The target is PRTRC system protein C from Burkholderiaceae, or possibly one domain of it. Its site combines a strand, the loop that follows, and one face of a helix.

Target sequence: MALEISLIKRVFMYHGTQFADPGPSLSIQQVQDVLSMAHPDIATAEIEQNEVRADGTVVYNVRRKVGQKG

The binder is a nanobody with this starting sequence: QVQLVESGGGLVQAGGSLRLSCAASGSIGDIQVMGWYRQAPGKQRELVAAISSNGKKLYGDFVKGRFTISRGNAKNTVYLQMNSLSVEDTAVYYCAAFASGKSQDLERYWGQGTQVTVSS

A model of the two together, with the target as the first chain:
């Protein structure tokens, strides 16, 4: 991993839509809790790290479980 | 765009109470979640409380029943009632809003912050 920035940024991708990080000190579970307030189906989603962009931003994917209606 | 203005901060004795207010303006119809964060010197900004447009509430673990978030009759105002304050609650408190952007992104907005200082 080549991290070149002085800040660590996270973004969360949900159905092709980018969601801002609710807070840099929040755990992934806490992020899920906040995002689920806007999108209730996120409460049971899986959040996985997908990639690190060239600028050092860590991209997470938020995916609904198979068979769940969201 | 969304603008947030906090009020209600100040100096309070330990064990005391404060009520913070936040008013949103601009594209307030796009707001999905409003909440409060705080940042003490040398620490990262942390979630205090959040409330959805449907009234669902979420609190940080450290709150443990001491603080209550509520929404005013209009969509554009939230309050934080803070009881049983201790020195460890001293921080700048920021209002936050999460709103749908033009590309359906969820954007985060911050207020300028209001200082809460708890004296022992």
């Amino acid at each position: 991993m080549a991290l070149e920035i002085s800040l660590i940024k996270r973004v969360f991708m949900y159905h092709g839509t980018q969601f801002a990080d609710p807070g840099p000190s929040l755990s992934i579970q806490q992020v899920q809790d906040v995002l689920s307030m806007a999108h209730p189906d996120i409460a049971t989603a899986e959040i996985e790290q997908n990639e690190v962009r060239a600028d050092g931003t860590v991209v997470y994917n938020v995916r609904r479980k198979v068979g769940q209606k969201g | 765009q969304v603008q947030l203005v906090e009020s209600g901060g100040g100096l309070v004795q330990a064990g005391g109470s404060l009520r913070l207010s936040c008013a949103a303006s601009g594209s307030i119809g796009d707001i999905q979640v409003m909440g409060w964060y705080r940042q003490a010197p040398g620490k990262q900004r942390e979630l205090v409380a959040a409330i959805s447009s449907n009234g669902k509430k979420l609190y940080g673990d450290f709150v443990k029943g001491r603080f209550t978030i509520s929404r005013g009759n209009a969509k554009n105002t939230v309050y934080l009632q803070m009881n049983s304050l201790s020195v460890e609650d001293t921080a700048v408190y920021y209002c936050a809003a999460f709103a749908s952007g033009k590309s359906q992104d969820l954007e985060r907005y911050w207020g300028q912050g209001t200082q809460v200082t708890v004296s022992s």

Every structure and every effect on binding described here is computed rather than measured. Residues are numbered sequentially along each chain, without an antibody numbering scheme. Each trial mutates the best binder so far, called the template.

## Trial 1: S52Y and F98H

Binder Ser52, in CDR2, rests against target Met37, while Phe98, in CDR3, contacts target Pro22 and Val34. Do S52Y and F98H leave predicted binding better or worse?

Far worse. The variant cannot be placed reliably on the target. Tyrosine may crowd the helix, but either mutation could be responsible.

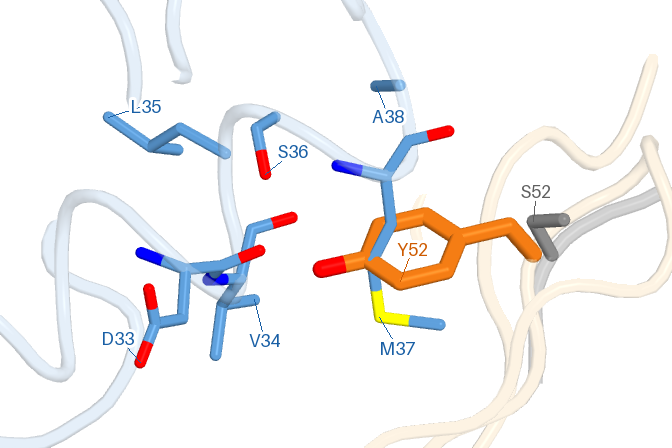
S52Y is overlaid on the template's pose beside target Asp33 to Ala38, with the old side chain gray, the new one orange and target residues blue. In every panel, a dashed line is a polar contact in that particular model; the description keeps to bonds found in a majority of the models.

## Trial 2: S52W and R108Y

Binder Ser52 touches target Met37, and Arg108, in CDR3, hydrogen-bonds to the backbone of target Asp21. Do S52W and R108Y make a better predicted binder?

No, a much worse one, with no dependable binding geometry. Bulk at position 52, the loss of arginine's bond, or both could explain it.

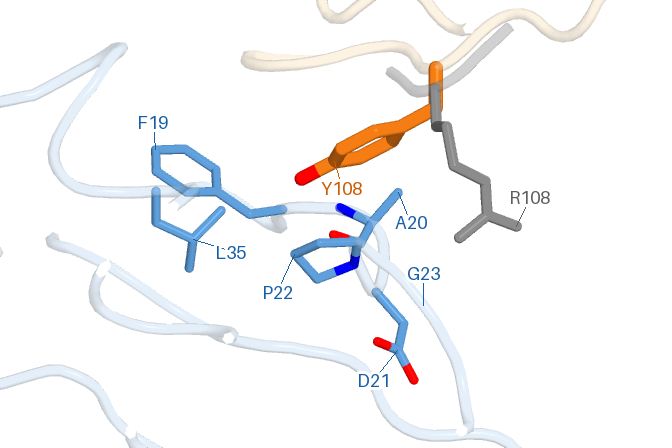
R108Y is overlaid on the template's pose near target Asp21 and Pro22.

## Trial 3: Q104G and D105E

In CDR3, Gln104 grazes target Thr17, while Asp105 lies against target Gln18 and hydrogen-bonds to its backbone. Would adopting Q104G and D105E improve predicted binding?

Yes, and this variant becomes the template. Gly104 forms a backbone hydrogen bond to target Thr17, while Glu105 only skims the strand. Glycine's flexibility may help CDR3 settle there, though the two mutations are not separated.

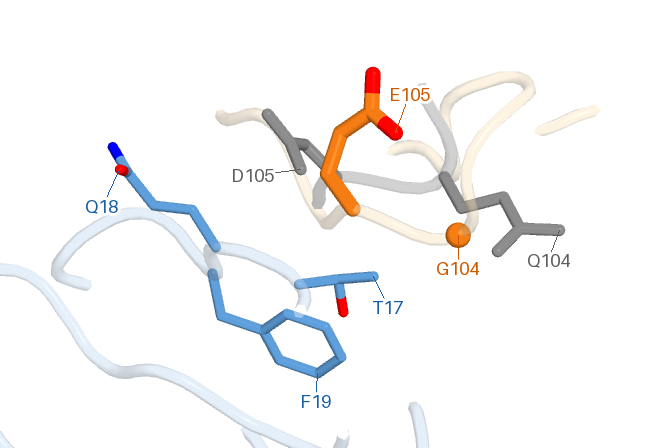
Q104G and D105E appear beside target Thr17, Gln18 and Phe19.

## Trial 4: K57V

Lys57, in CDR2, only brushes target Met37. Does the K57V variant retain less predicted affinity than the template?

No, about the same, so the template stays. Valine is just as marginal a contact, which suggests that this side chain contributes little.

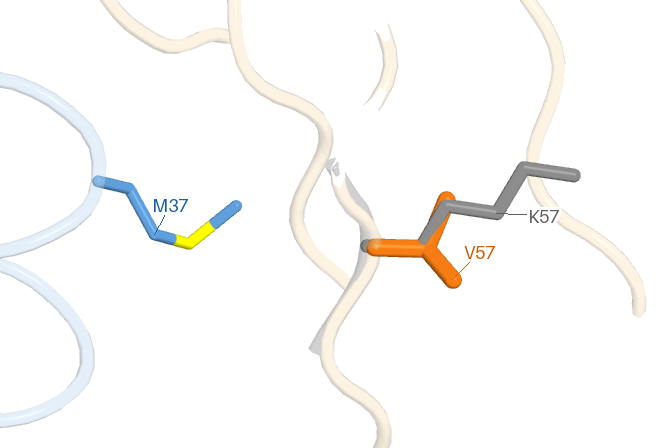
K57V is shown with target Met37.

## Trial 5: V33I and S52P

Val33, in CDR1, sits against target Met37 and Ala38, and binder Ser52 shares that methionine. How does a variant with V33I and S52P stack up against the template?

Behind it in predicted binding. Ile33 additionally reaches target Val34, and Pro52 still meets the methionine, so the contacts do not explain the decline. Proline might strain CDR2, or isoleucine might fit too tightly.

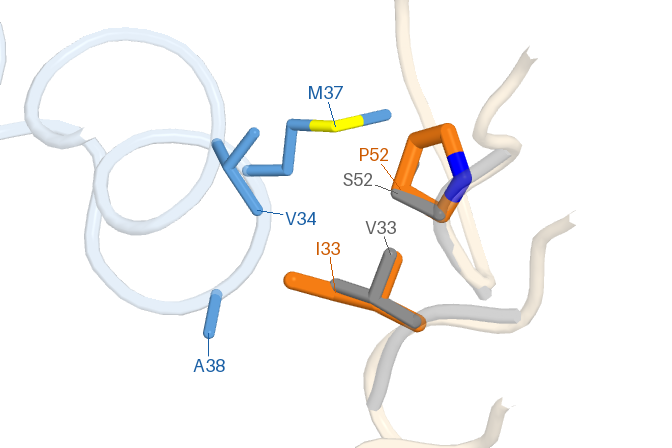
V33I and S52P face target Val34, Met37 and Ala38.

## Trial 6: S53K and R108Q

Ser53, in CDR2, has no lasting contact with the target, whereas binder Arg108 bonds to the backbone of target Asp21. After S53K and R108Q, does predicted binding go down?

Yes, it does. Lys53 finds no regular partner either, and Gln108 lies against target Pro22 without making arginine's bond. That loss is the likelier cause, although the lysine may contribute.

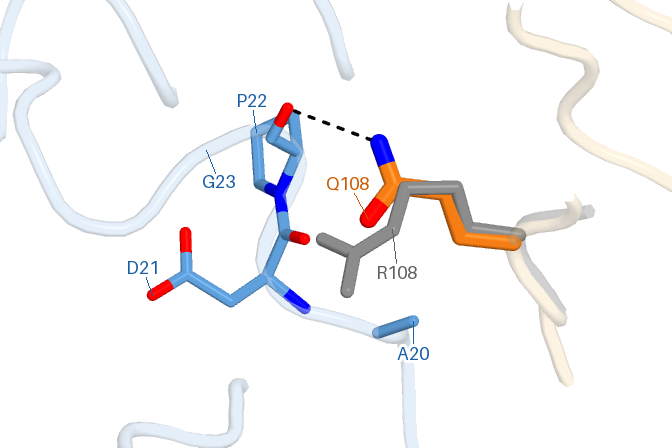
R108Q is shown along target Ala20 to Gly23.

## Trial 7: E107K

Glu107, in CDR3, makes only glancing contact with target Ala20. Does reversing its charge with E107K leave predicted binding better or worse?

Better, and the mutation joins the template. Lys107 touches just as lightly, but neighboring Arg108 now rests against target Pro22. A positive charge may suit the surroundings of target Asp21 better than a negative one, though no salt bridge appears.

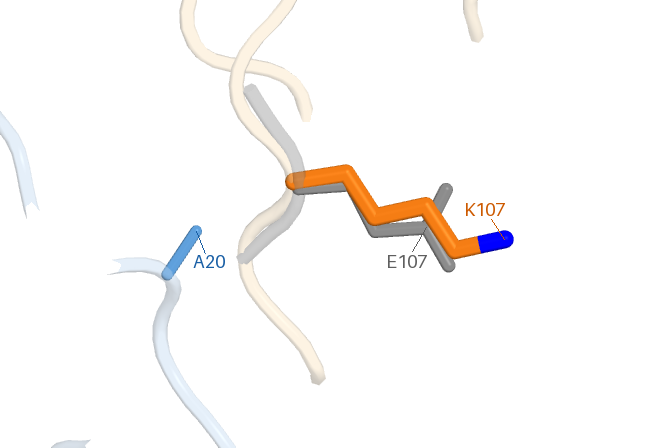
E107K appears beside target Ala20.

## Trial 8: V33I and G104P

Binder Val33 contacts target Met37 and Ala38, and Gly104 bonds through its backbone to target Thr17. Do V33I and G104P make a better predicted binder?

No, a far worse one. Ile33 again reaches target Val34, while Pro104 meets target Thr17 without the bond. Binder Phe98 loses target Val34, and binder Leu106 loses target Ala38. Proline's rigid ring may distort CDR3, but V33I could share the blame.

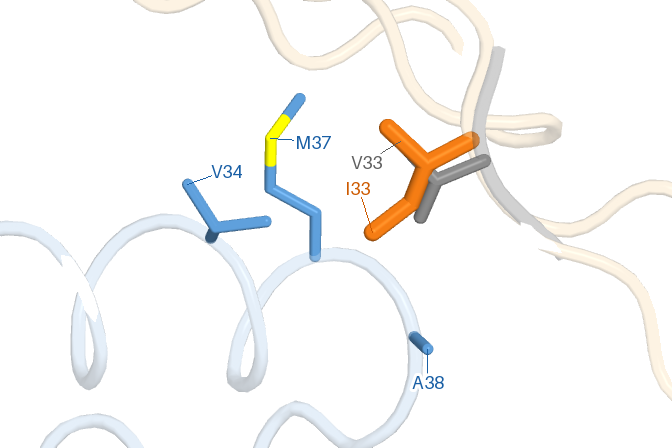
V33I faces target Val34, Met37 and Ala38.

## Trial 9: F98D

Binder Phe98 lays its ring against target Pro22 and Val34. Would swapping the template for the F98D variant improve predicted binding?

No, it is a lateral move and is not kept. Asp98 just grazes target Val34. Binder Arg108 shifts its hydrogen bond from the backbone of target Asp21 to that of Pro22, and Gly104 loses its bond to target Thr17. The aromatic ring seems dispensable.

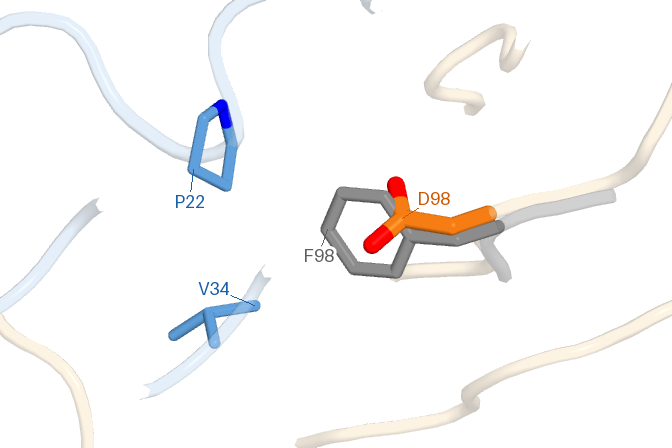
F98D is shown with target Pro22 and Val34.

## Trial 10: G29D and R108V

Gly29, in CDR1, makes no consistent contact, while binder Arg108 engages target Asp21 and Pro22. With G29D and R108V, does the binder retain less predicted affinity?

Yes, it retains less. Asp29 stays unengaged, and Val108 trades both of arginine's contacts for target Ala20. Valine's short side chain cannot donate a hydrogen bond, a plausible cause, though G29D is not tested separately.

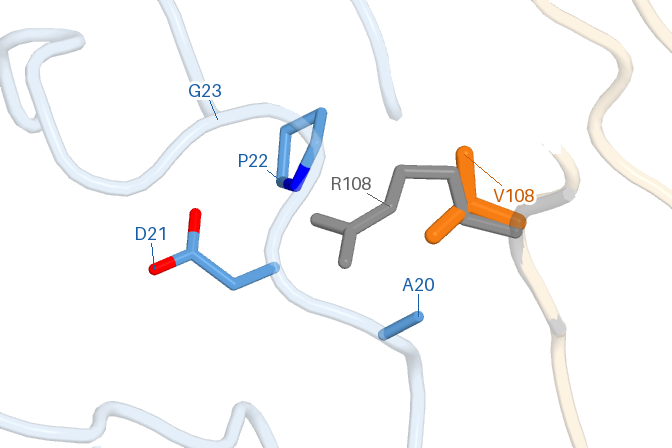
R108V appears along target Ala20 to Gly23.

## Trial 11: G104R

Binder Gly104 meets target Thr17 through a backbone hydrogen bond. How does G104R stack up against the template on predicted binding?

Far behind it. Arg104 loses the bond and merely skims target Thr17 and Phe19. The F98D variant loses that bond at no net cost, so glycine's small size or backbone freedom probably matters more.

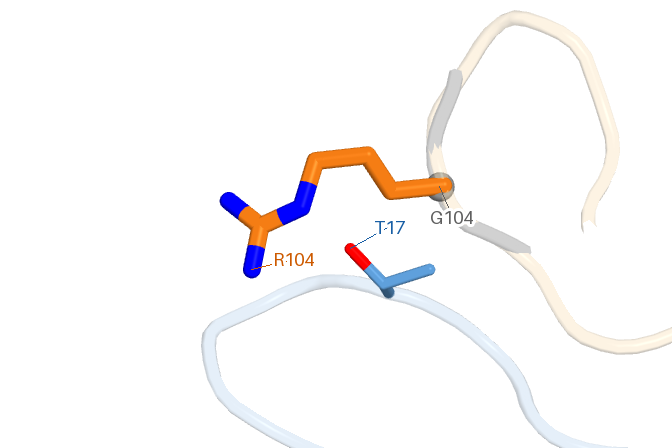
G104R is shown beside target Thr17.

## Trial 12: L58I

Leu58, in CDR2, spans Asp33, Val34 and Met37 on the target helix. After L58I, does predicted binding fall?

Yes, it falls. Ile58 keeps target Val34 and Met37 but loses Asp33. Isoleucine matches leucine in size yet branches closer to the backbone, a shape that probably covers this helix less well.

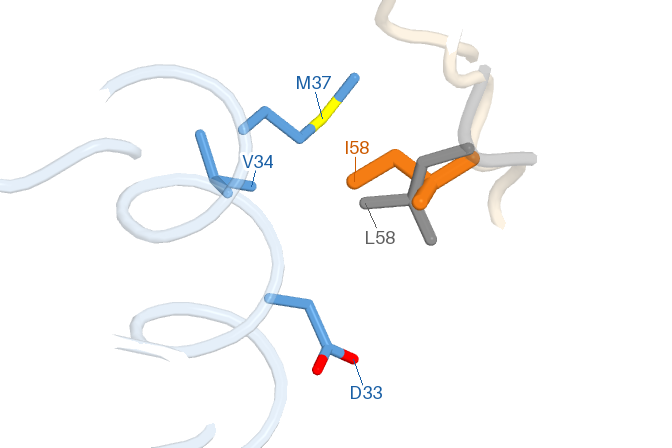
L58I faces target Asp33, Val34 and Met37.

## Trial 13: K57R and L106Y

Binder Lys57 brushes target Met37. Leu106, in CDR3, pairs backbone to backbone with target Gln18 and Ala20 and contacts Phe19 and Ala38. Do K57R and L106Y leave predicted binding better or worse?

Worse. Arg57 stays peripheral. Tyr106 keeps the pairing and target Phe19, gives up Ala38, and adds Thr17 and a hydrogen-bonded contact with His39. Binder Phe98 moves from target Pro22 and Val34 to Phe19, Ala20 and Leu35, and binder Gly104 loses its bond. The larger ring may gain its contacts by displacing its neighbors, though K57R is not ruled out.

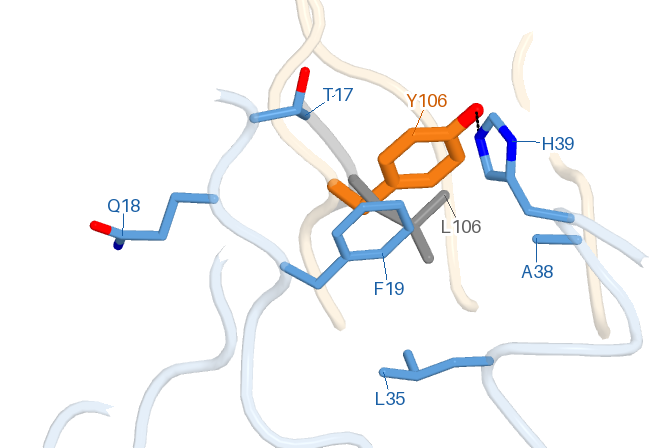
L106Y is shown among target Thr17, Phe19, Ala38 and His39.

## Trial 14: F98L and E105D

Binder Phe98 contacts target Pro22 and Val34, while Glu105 skims target Thr17 to Phe19. Do F98L and E105D make a better predicted binder?

Yes, and both enter the template. Leu98 keeps only target Pro22, and the restored Asp105 touches the strand lightly. Binder Gly104 loses its bond, and Leu106 loses target Ala38. These contacts do not explain the gain, and neither mutation can take sole credit.

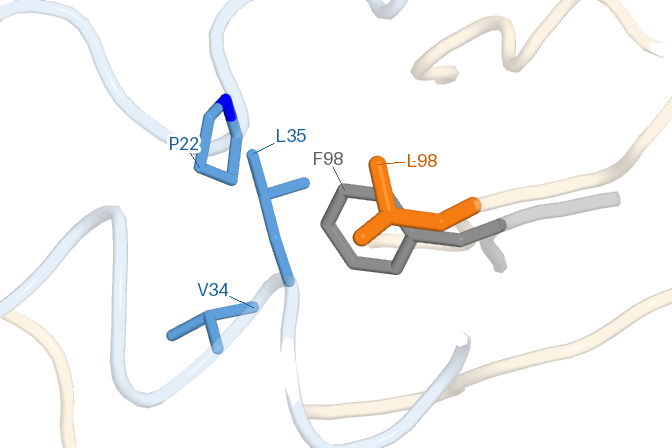
F98L appears with target Pro22, Val34 and Leu35.

## Trial 15: L106P

Binder Leu106 rests on target Phe19 and pairs with the backbones of Gln18 and Ala20 on either side. Would switching to L106P improve predicted binding?

No, it is a large setback. Pro106 contacts target Thr17 and Phe19 and keeps the Ala20 bond, but loses the one to Gln18. Binder Leu98 slips from target Pro22 to Ala20, and binder Val33 loses target Ala38. Proline has no backbone NH to donate, which probably breaks the strand pairing.

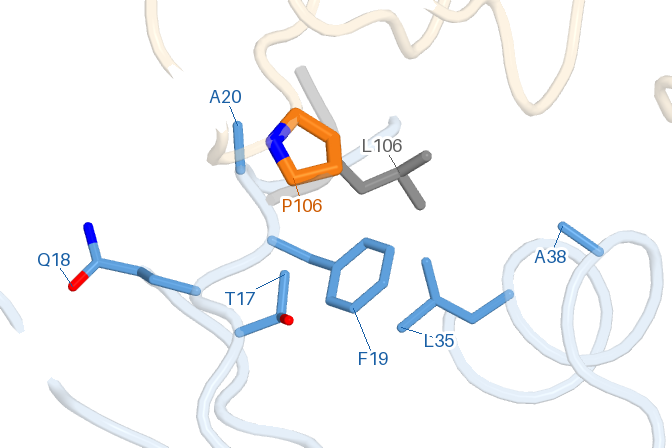
L106P is shown along target Thr17 to Ala20.

## Trial 16: V33K and G104W

Binder Val33 sits against target Met37 and Ala38, and Gly104 now only grazes target Thr17 and Phe19. Does a variant with V33K and G104W retain less predicted affinity?

Yes, far less, and its position on the target is uncertain. Lysine brings charge to a nonpolar patch, and tryptophan adds bulk where glycine seems preferred. Either could disrupt the interface.

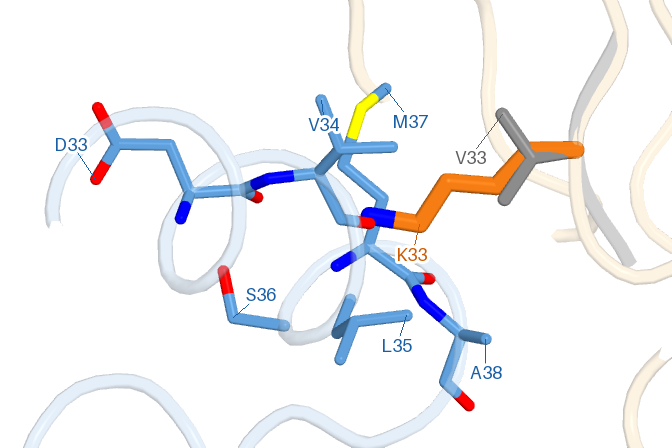
V33K is overlaid on the template's pose beside target Asp33 to Ala38.

## What the target wants

The best design is the variant from trial 14, which differs from the start by F98L, Q104G and E107K. Its predicted binding is far better than the start's, with moderate confidence in the modelled interface.

Its sequence is: QVQLVESGGGLVQAGGSLRLSCAASGSIGDIQVMGWYRQAPGKQRELVAAISSNGKKLYGDFVKGRFTISRGNAKNTVYLQMNSLSVEDTAVYYCAALASGKSGDLKRYWGQGTQVTVSS

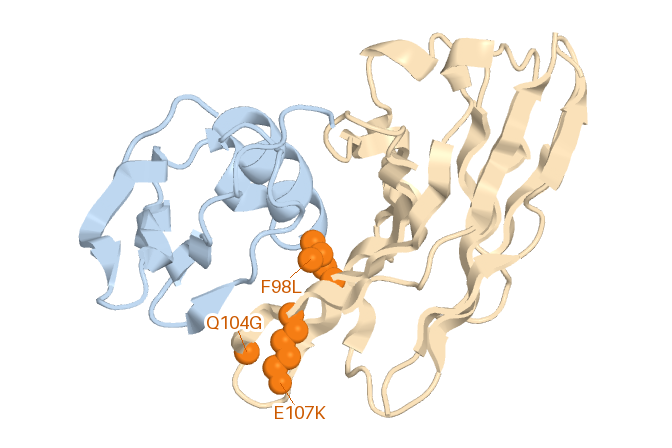
The whole complex shows the target in pale blue and the binder in pale orange, with side chains that differ from the start as orange spheres.

Along the target strand, the predictions favor a CDR3 whose backbone pairs with target Gln18 and Ala20. Binder Leu106 supplies that pairing and covers target Phe19, with a flexible glycine at 104 and lysine rather than glutamate at 107.

At the target loop, they favor a long hydrogen-bond donor, binder Arg108, reaching the backbone of target Asp21. Binder Leu98 meets target Pro22 with no apparent need for an aromatic ring. Framework Tyr37 and Arg45 hydrogen-bond to target Pro22 and Ser25 respectively, though neither is varied.

On the helix, they favor a close nonpolar fit around target Met37 from binder Val33 and Leu58, with small Ser52 alongside.

Single mutations argue against proline at binder position 106, arginine at 104 and isoleucine at 58. Paired mutations suggest, less firmly, avoiding large rings or proline at 52 and 104, lysine or isoleucine at 33, tyrosine at 106, and replacement of Arg108.